Researcher: The target is the helix-turn-helix domain of an XRE-family transcriptional regulator from Sediminibacillus, and the binder is an antibody Fv.

Target: MITVAYQSRDVYFLKTFGSRLRQYRLHQRMTQEELAELAGFSRSYYTEIETGKRNISLLNIRRLAEALDIPVKDLFDFPFE

Starting design: VH: EVQLVESGGGLVQPGGSLRLSCAASEFTDDDNYTSWVRQAPGKGLEWVSVIYDDGSTNYADSVKGRFTISRDSSKNTLYLQMNSLRAEDTAVYYCARGDVKEYEDYWGQGTLVTVSS VL: DIQMTQPPSPLFASVGDRVTITCRASQSIRSRVAWYQQKPGKAPKLLIYKASNLESGVPSRFSGSGSETEFTLTISSLQPDDFATYYCQQYRGLTTTFGQGTKVEIK

A model of the two together, with the target as the first chain:
Amino acid sequence: MITVAYQSRDVYFLKTFGSRLRQYRLHQRMTQEELAELAGFSRSYYTEIETGKRNISLLNIRRLAEALDIPVKDLFDFPFE
Amino acid sequence: EVQLVESGGGLVQPGGSLRLSCAASEFTDDDNYTSWVRQAPGKGLEWVSVIYDDGSTNYADSVKGRFTISRDSSKNTLYLQMNSLRAEDTAVYYCARGDVKEYEDYWGQGTLVTVSS
Amino acid sequence: DIQMTQPPSPLFASVGDRVTITCRASQSIRSRVAWYQQKPGKAPKLLIYKASNLESGVPSRFSGSGSETEFTLTISSLQPDDFATYYCQQYRGLTTTFGQGTKVEIK
């Protein structure tokens, strides 16, 4: 099995994305389970995204944006390099 | 049941500063957020700012760069630092807490801020 | 910003009337709407969230409906305690806006 080692800036990016996702979820008054269901994910898979522990596909990012009813670009409205 | 008590309101001149506090009666864990909402005399409600349980914040455009929401290390007291105050900031300021897991919404009694020369 | 528009205030009604208050969003917000009741000198009280979900402890005579841009709060049989101002609130995205309020007054 081959694993990809993430650099510190990659870990920072994934955690910052997860934090931004969490802000949208809380603002829209959804539990992790509710948003996971809307996006077609398991609760555990969603929790790993929100805590920065999972690098997800572009299509899964689109599913999150659709579930939140926001433009995809808004999930990336945070400082990063 | 969470009780919220605002304080720090008063009379201040345009361009001045004021710091509001919101004390919560009990600790709430995760999946919550706390907001400032204001109401000018005889007018409707206007959202001002929010702080989430991880410490991240957001602001209404009308107050960006002038107001700062924060909380103390215990997370039981919320603050709103208001700088460069204008007459249109005159309002009763409420703090409100949302609990996403229980779909609960708690409001304080409000504190009046008057910006007048 | 997403603007929320409520009908002109006041709305006059009698005890026992069916009262309907509307709220229109300037763009689609799906069901990200809450309704609040406010009495003079008091903080707002949450009645409805997600357009139609009744908050715990709110009398069943209150109901909400609508989606996308058009929303209603209905009081099936107005009681004396229901004379108040009602605000709709959108919470799509990371900002929120309230309607200007609809005051329900005794006829």

How does it sit?

Modeller: Every structure and outcome here is a computed prediction, with nothing measured experimentally. Numbering is sequential along the heavy chain (HC), light chain (LC) and target. The HC meets the target helix carrying R22, R25 and L26. The LC reaches target H27, Q28 and, on another loop, D69. Both chains contact target R29.

Researcher: What does HC K101G with LC S28D/L94D do?

Modeller: HC K101 grazes target T31, LC S28 has no steady contact, and LC L94 lies against target R20, Q23, Y24 and H27. The predicted loss is large, with no reliable pose. Putting charge in the leucine's packing site may be costly, though no replacement is isolated.

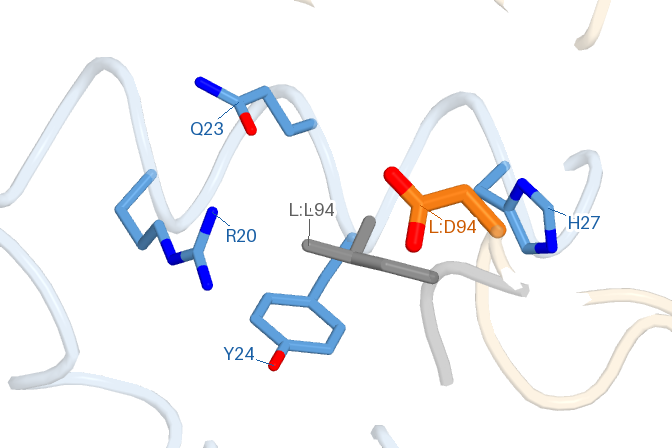
LC L94D, overlaid on the earlier pose, by target R20, Q23, Y24 and H27, with old side chains gray, new ones orange and target residues blue. Throughout, dashed lines are the polar contacts of just the one model drawn; the description keeps to bonds found in a majority of the models.

Researcher: And HC N32Q/Y52A/D53N?

Modeller: HC N32 brushes target L26, HC Y52 packs against target Q23 and L26, and HC D53 forms a salt bridge with target R22. The modelled interaction gets much weaker, and the placement becomes uncertain. Losing a ring and a charge together probably undermines the hold on this helix.

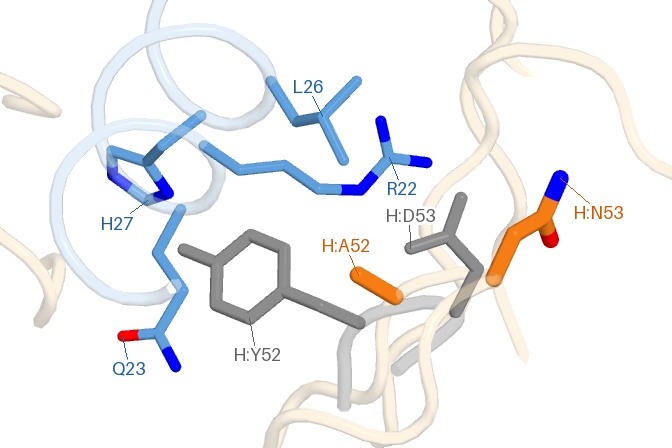
HC Y52A/D53N beside target R22, Q23, L26 and H27.

Researcher: How about LC R30I/Y91L/R92K?

Modeller: Both arginines pair with target D69, while LC Y91 rests on target H27, Q28 and R29. Predicted binding is about unchanged. LC I30 still touches D69 and LC L91 keeps only H27, but LC K92 retains a salt bridge and adds packing on target I70, which may compensate.

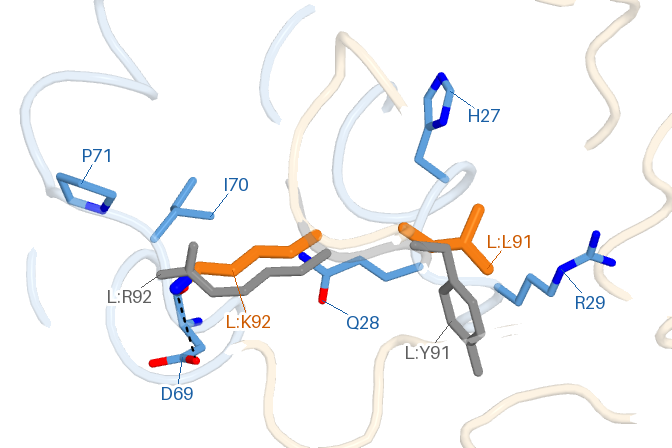
LC Y91L/R92K near target H27, Q28, R29, D69 and I70.

Researcher: What about HC D31Y?

Modeller: The aspartate bridges target R22 and R25 and touches L26. Replacing it is predicted to impair binding. Tyrosine finds no lasting contact, which suggests these arginines want a negative partner.

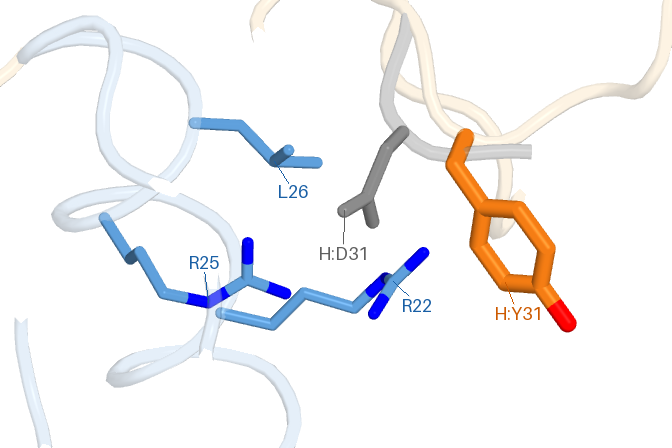
HC D31Y by target R22, R25 and L26.

Researcher: And LC R92H?

Modeller: The arginine has a salt bridge to target D69 and a hydrogen bond to its backbone. This is a predicted gain, and the variant becomes the incumbent. Histidine packs against D69 and hydrogen-bonds to both its side chain and backbone, so a close fit may matter more here than charge.

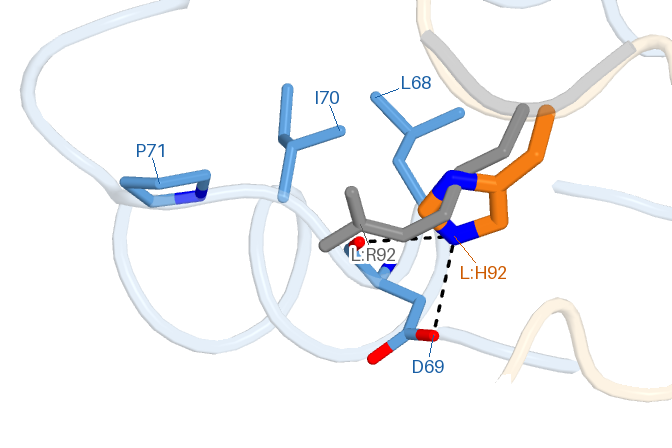
LC R92H beside target L68, D69, I70 and P71.

Researcher: What follows from HC Y33V with LC R30I/G93S?

Modeller: In the incumbent, HC Y33 hydrogen-bonds to target R29. LC R30 pairs with target D69 and bonds to the backbone of E66 and A67, while LC G93 skims target Y24, H27, Q28 and I70. The modelled interaction gets far weaker. HC V33 meets target L26, LC I30 keeps only packing on D69, and LC S93 makes a backbone bond to H27. LC H92 loses a hydrogen bond to D69, so disturbance there may contribute.

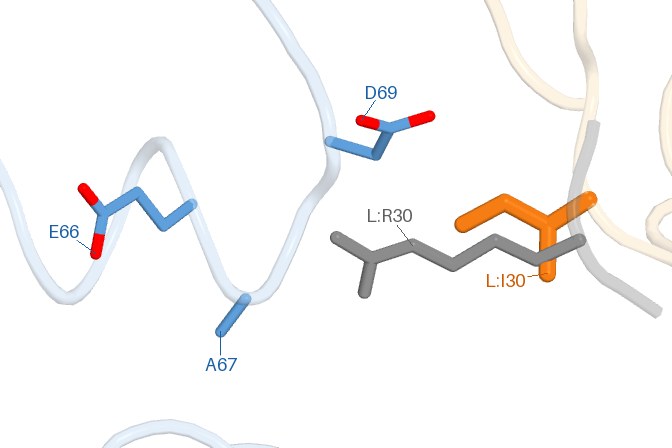
LC R30I near target E66, A67 and D69.

Researcher: And HC S56L/Y103N with LC R30F?

Modeller: HC S56 hydrogen-bonds to target Q23, HC Y103 to target E34, and LC R30 holds the target's D69 region. The prediction hardly moves. HC L56 lies against target S19 and Q23, HC N103 loses contact, and LC F30 rests on D69. New packing may offset the lost polar bonds.

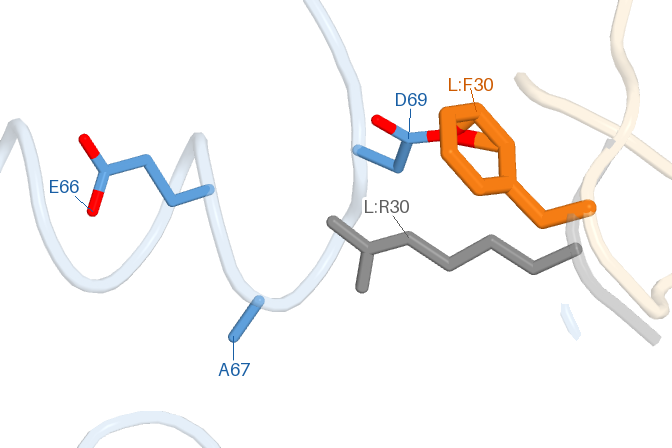
LC R30F by target E66, A67 and D69.

Researcher: What does LC R32S do?

Modeller: The arginine packs against target Q28, hydrogen-bonding to it and to the A67 backbone. Predicted binding stays about level. Serine makes no steady contact, so those bonds appear dispensable.

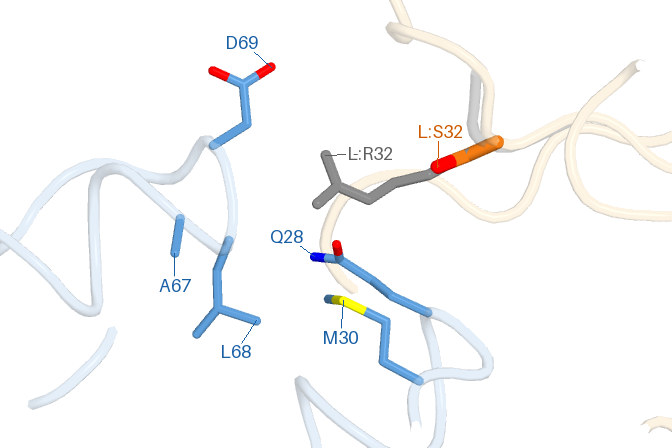
LC R32S near target Q28, M30 and A67.

Researcher: And LC R32V?

Modeller: It replaces the same arginine at target Q28 and A67, and gives a predicted loss. Valine touches Q28, but contacts shift elsewhere, and LC Q89 loses its bond to target R29. Since serine is tolerated, valine's branched, nonpolar shape may be the trouble.

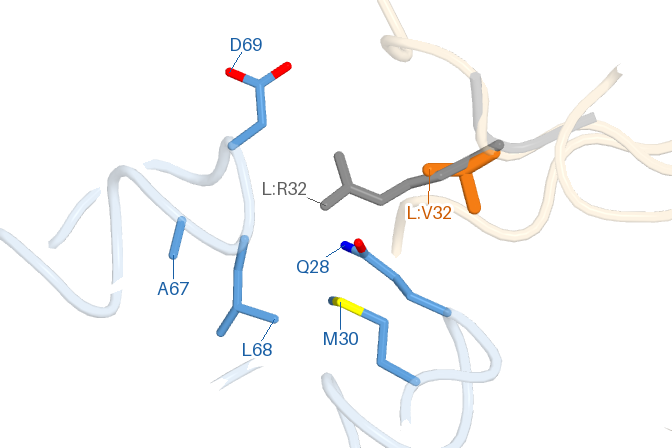
LC R32V beside target Q28, M30 and A67.

Researcher: How does LC L94W fare?

Modeller: The leucine now sits against target Q23, Y24 and H27. There is no appreciable predicted change. Tryptophan also reaches target R20, but LC R30 and H92 each lose a bond to the target backbone, perhaps cancelling the benefit.

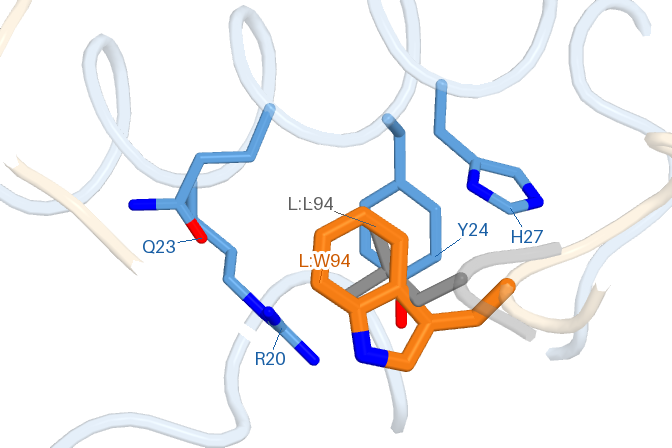
LC L94W by target R20, Q23, Y24 and H27.

Researcher: What about HC Y33K with LC R30L/Y91F?

Modeller: HC Y33 bonds to target R29, LC R30 pairs with target D69, and LC Y91 lies against target Q28 and R29. The combination is predicted to impair binding severely. LC F91 preserves its packing, but LC L30 has no salt bridge, HC K33 turns to the target's H27 backbone, and LC Q89 releases R29. Weaker support for R29 is one possible cause.

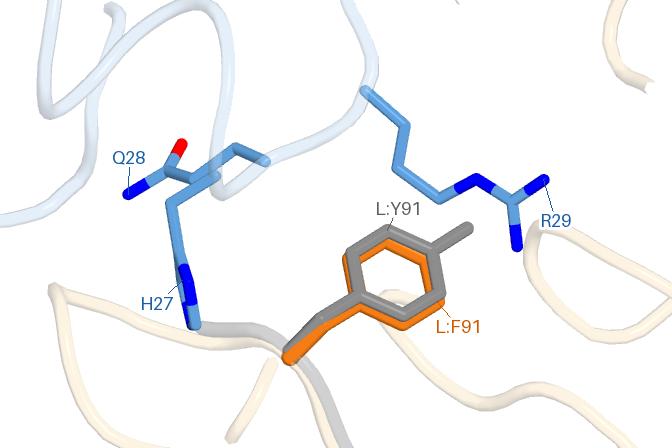
LC Y91F near target H27, Q28 and R29.

Researcher: And HC Y33N/Y52H with LC T96R?

Modeller: HC Y33 bonds to target R29, HC Y52 covers target Q23 and L26, and LC T96 hydrogen-bonds to target H27. A large predicted loss follows, without a dependable pose. Arginine may crowd H27 while the smaller HC residues supply less packing, but the effects cannot be separated.

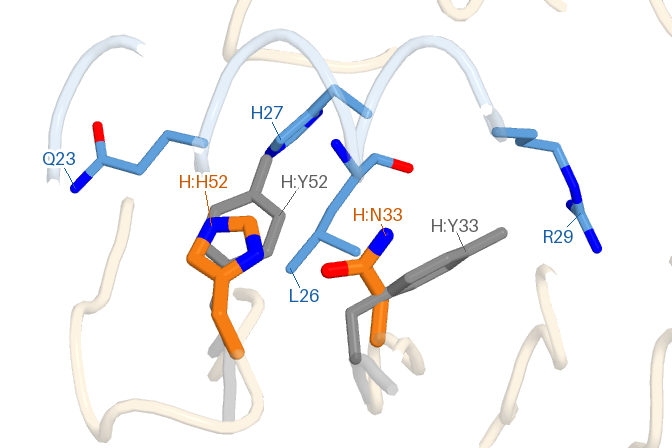
HC Y33N/Y52H beside target Q23, L26, H27 and R29.

Researcher: What does HC D31T/D53E with LC T96V give?

Modeller: Both aspartates pair with target R22, HC D31 also with R25, and LC T96 bonds to target H27. The modelled interaction gets weaker. HC T31 and E53 scarcely reach the target, and LC V96 only packs against H27. HC D54 picks up R22, apparently without making up for the lost bonds.

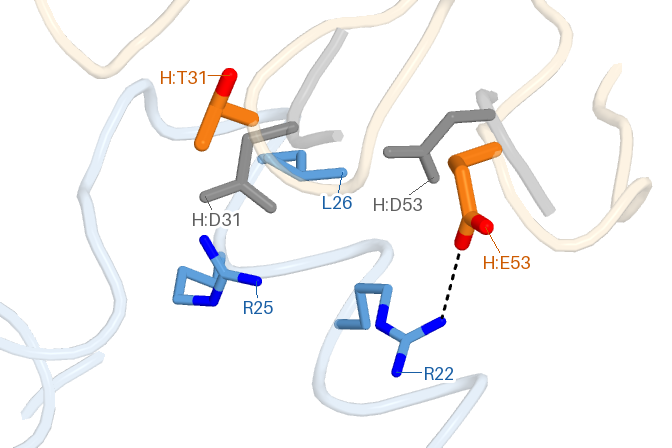
HC D31T/D53E by target R22, R25 and L26.

Researcher: And HC Y33V/S56L/D105E?

Modeller: HC Y33 bonds to target R29, HC S56 to target Q23, and HC D105 has no stable contact. Together the replacements are predicted to improve binding, making this the incumbent. HC V33 packs against target L26, HC L56 spans target S19 and Q23, and HC E105 just reaches R29. Nonpolar contact along the helix may help, though no single replacement can be credited.

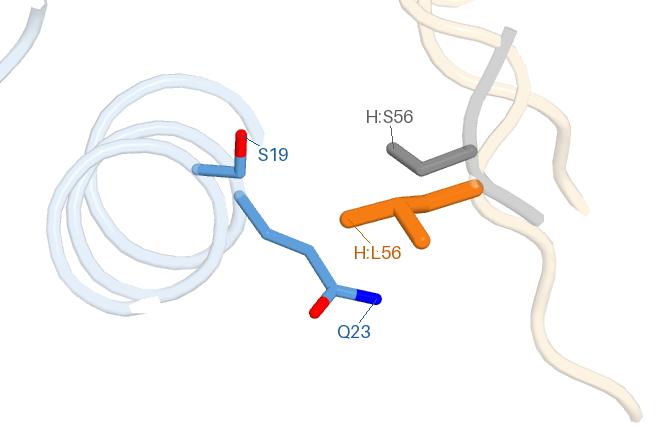
HC S56L near target S19 and Q23.

Researcher: What about LC G93S alone?

Modeller: The glycine lightly touches target Y24, H27, Q28 and I70. The predicted loss is large. Serine makes a backbone bond to H27, but LC T95 loses its own, and LC H92 loses a bond to target D69. The loop seems to rearrange unfavorably in this setting.

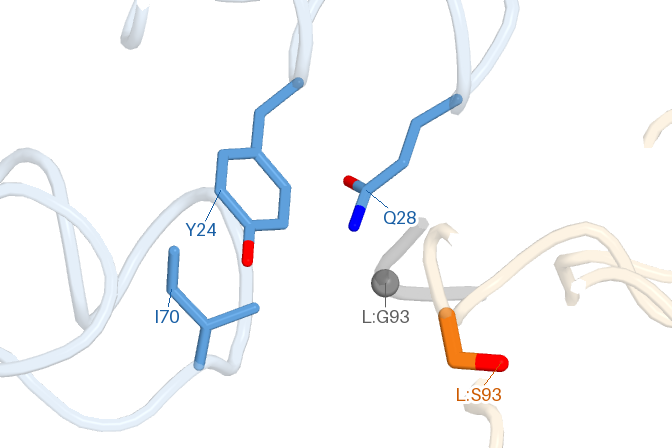
LC G93S beside target Y24, Q28 and I70.

Researcher: And HC D31R/L56T/Y103F?

Modeller: HC D31 bridges target R22 and R25, HC L56 covers target S19 and Q23, and HC Y103 bonds to target E34. This variant is predicted to impair binding. HC T56 hydrogen-bonds to Q23 and HC F103 moves onto target R29. HC R31 has no lasting contact, plausibly because the target arginines repel it.

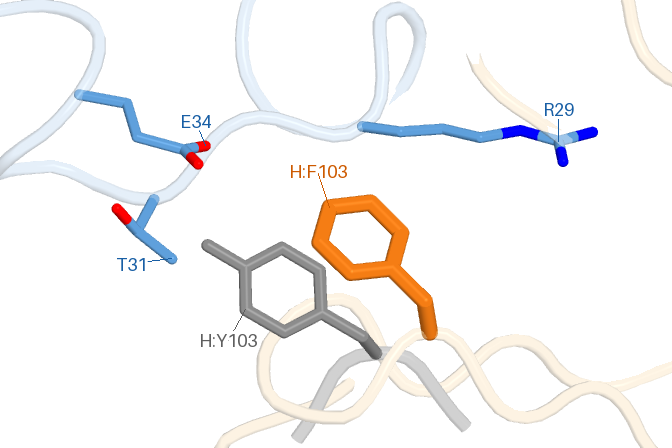
HC Y103F near target R29, T31 and E34.

Researcher: How does LC Y91K fare?

Modeller: The tyrosine rests against target Q28 and R29. The modelled interaction weakens sharply. Lysine puts positive charge beside R29, and the bonds from LC Q89 to R29 and LC T96 to target H27 disappear. Repulsion is the likely reason.

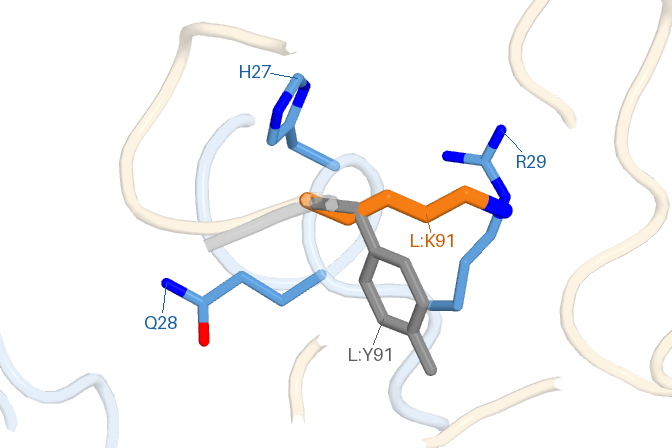
LC Y91K by target H27, Q28 and R29.

Researcher: And HC D54N/Y103Q with LC G93S?

Modeller: HC D54 grazes target S19 and R22, HC Y103 bonds to target E34, and LC G93 skims the target around H27. The result is a predicted gain and a new incumbent. HC N54 bonds to the S19 backbone and packs against R22, while HC Q103 bonds to the target's R29 backbone. LC S93 again bonds to H27, but this time LC H92 keeps its hold on target D69. That may matter, although the contacts do not fully explain the contrast with serine alone.

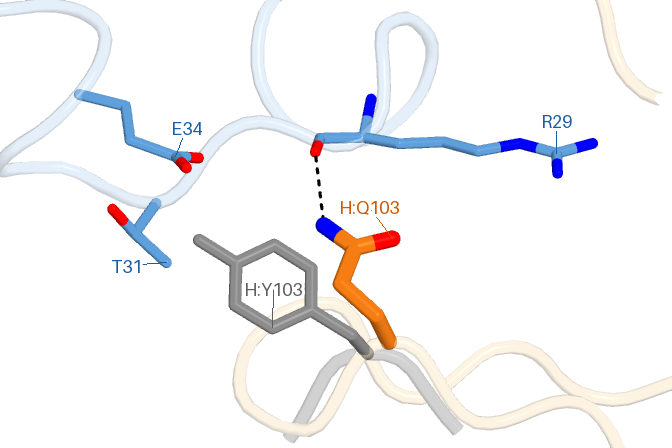
HC Y103Q beside target R29, T31 and E34.

Researcher: Which design is best overall?

Modeller: That last variant, carrying HC Y33V/D54N/S56L/Y103Q/D105E and LC R92H/G93S. Its modelled interface is confident, and its predicted binding is far stronger than the starting design's.

Final design: VH: EVQLVESGGGLVQPGGSLRLSCAASEFTDDDNVTSWVRQAPGKGLEWVSVIYDNGLTNYADSVKGRFTISRDSSKNTLYLQMNSLRAEDTAVYYCARGDVKEQEEYWGQGTLVTVSS VL: DIQMTQPPSPLFASVGDRVTITCRASQSIRSRVAWYQQKPGKAPKLLIYKASNLESGVPSRFSGSGSETEFTLTISSLQPDDFATYYCQQYHSLTTTFGQGTKVEIK

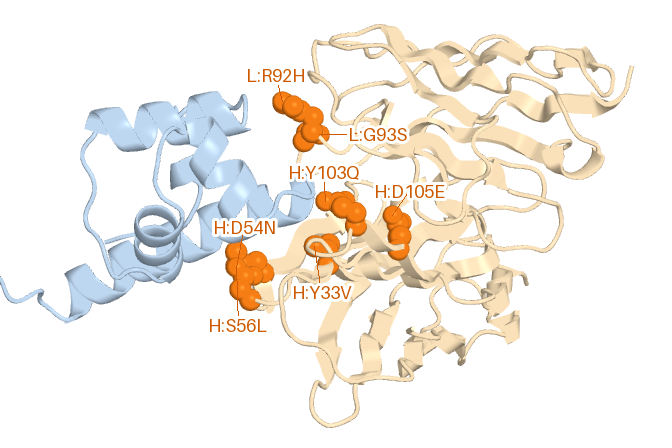
The final complex, with the target pale blue, the binder pale orange and side chains differing from the start as orange spheres.

Researcher: What does this target want from a binder?

Modeller: The predictions favor acidic residues facing target R22 and R25, above all HC D31, supported by HC D30 and D53. Along the target's S19 to H27 stretch, they favor nonpolar or aromatic packing from HC V33, Y52 and L56 and LC L94, where tryptophan also fits.

Target R29 suits hydrogen bonds from LC Y36 and Q89 and HC Q103, a salt bridge from HC E105, and uncharged packing from LC Y91 and HC V100. At target D69, histidine is preferred to arginine at LC 92, with LC R30 a replaceable partner.

The predictions disfavor removing the acid at HC 31, lysine at LC 91 and valine at LC 32. Variants that add charge at LC 94 or 96, or replace HC Y52, also fare badly, though always alongside other replacements. Serine at LC 93 is favored only together with HC N54 and Q103, so it should not be adopted alone.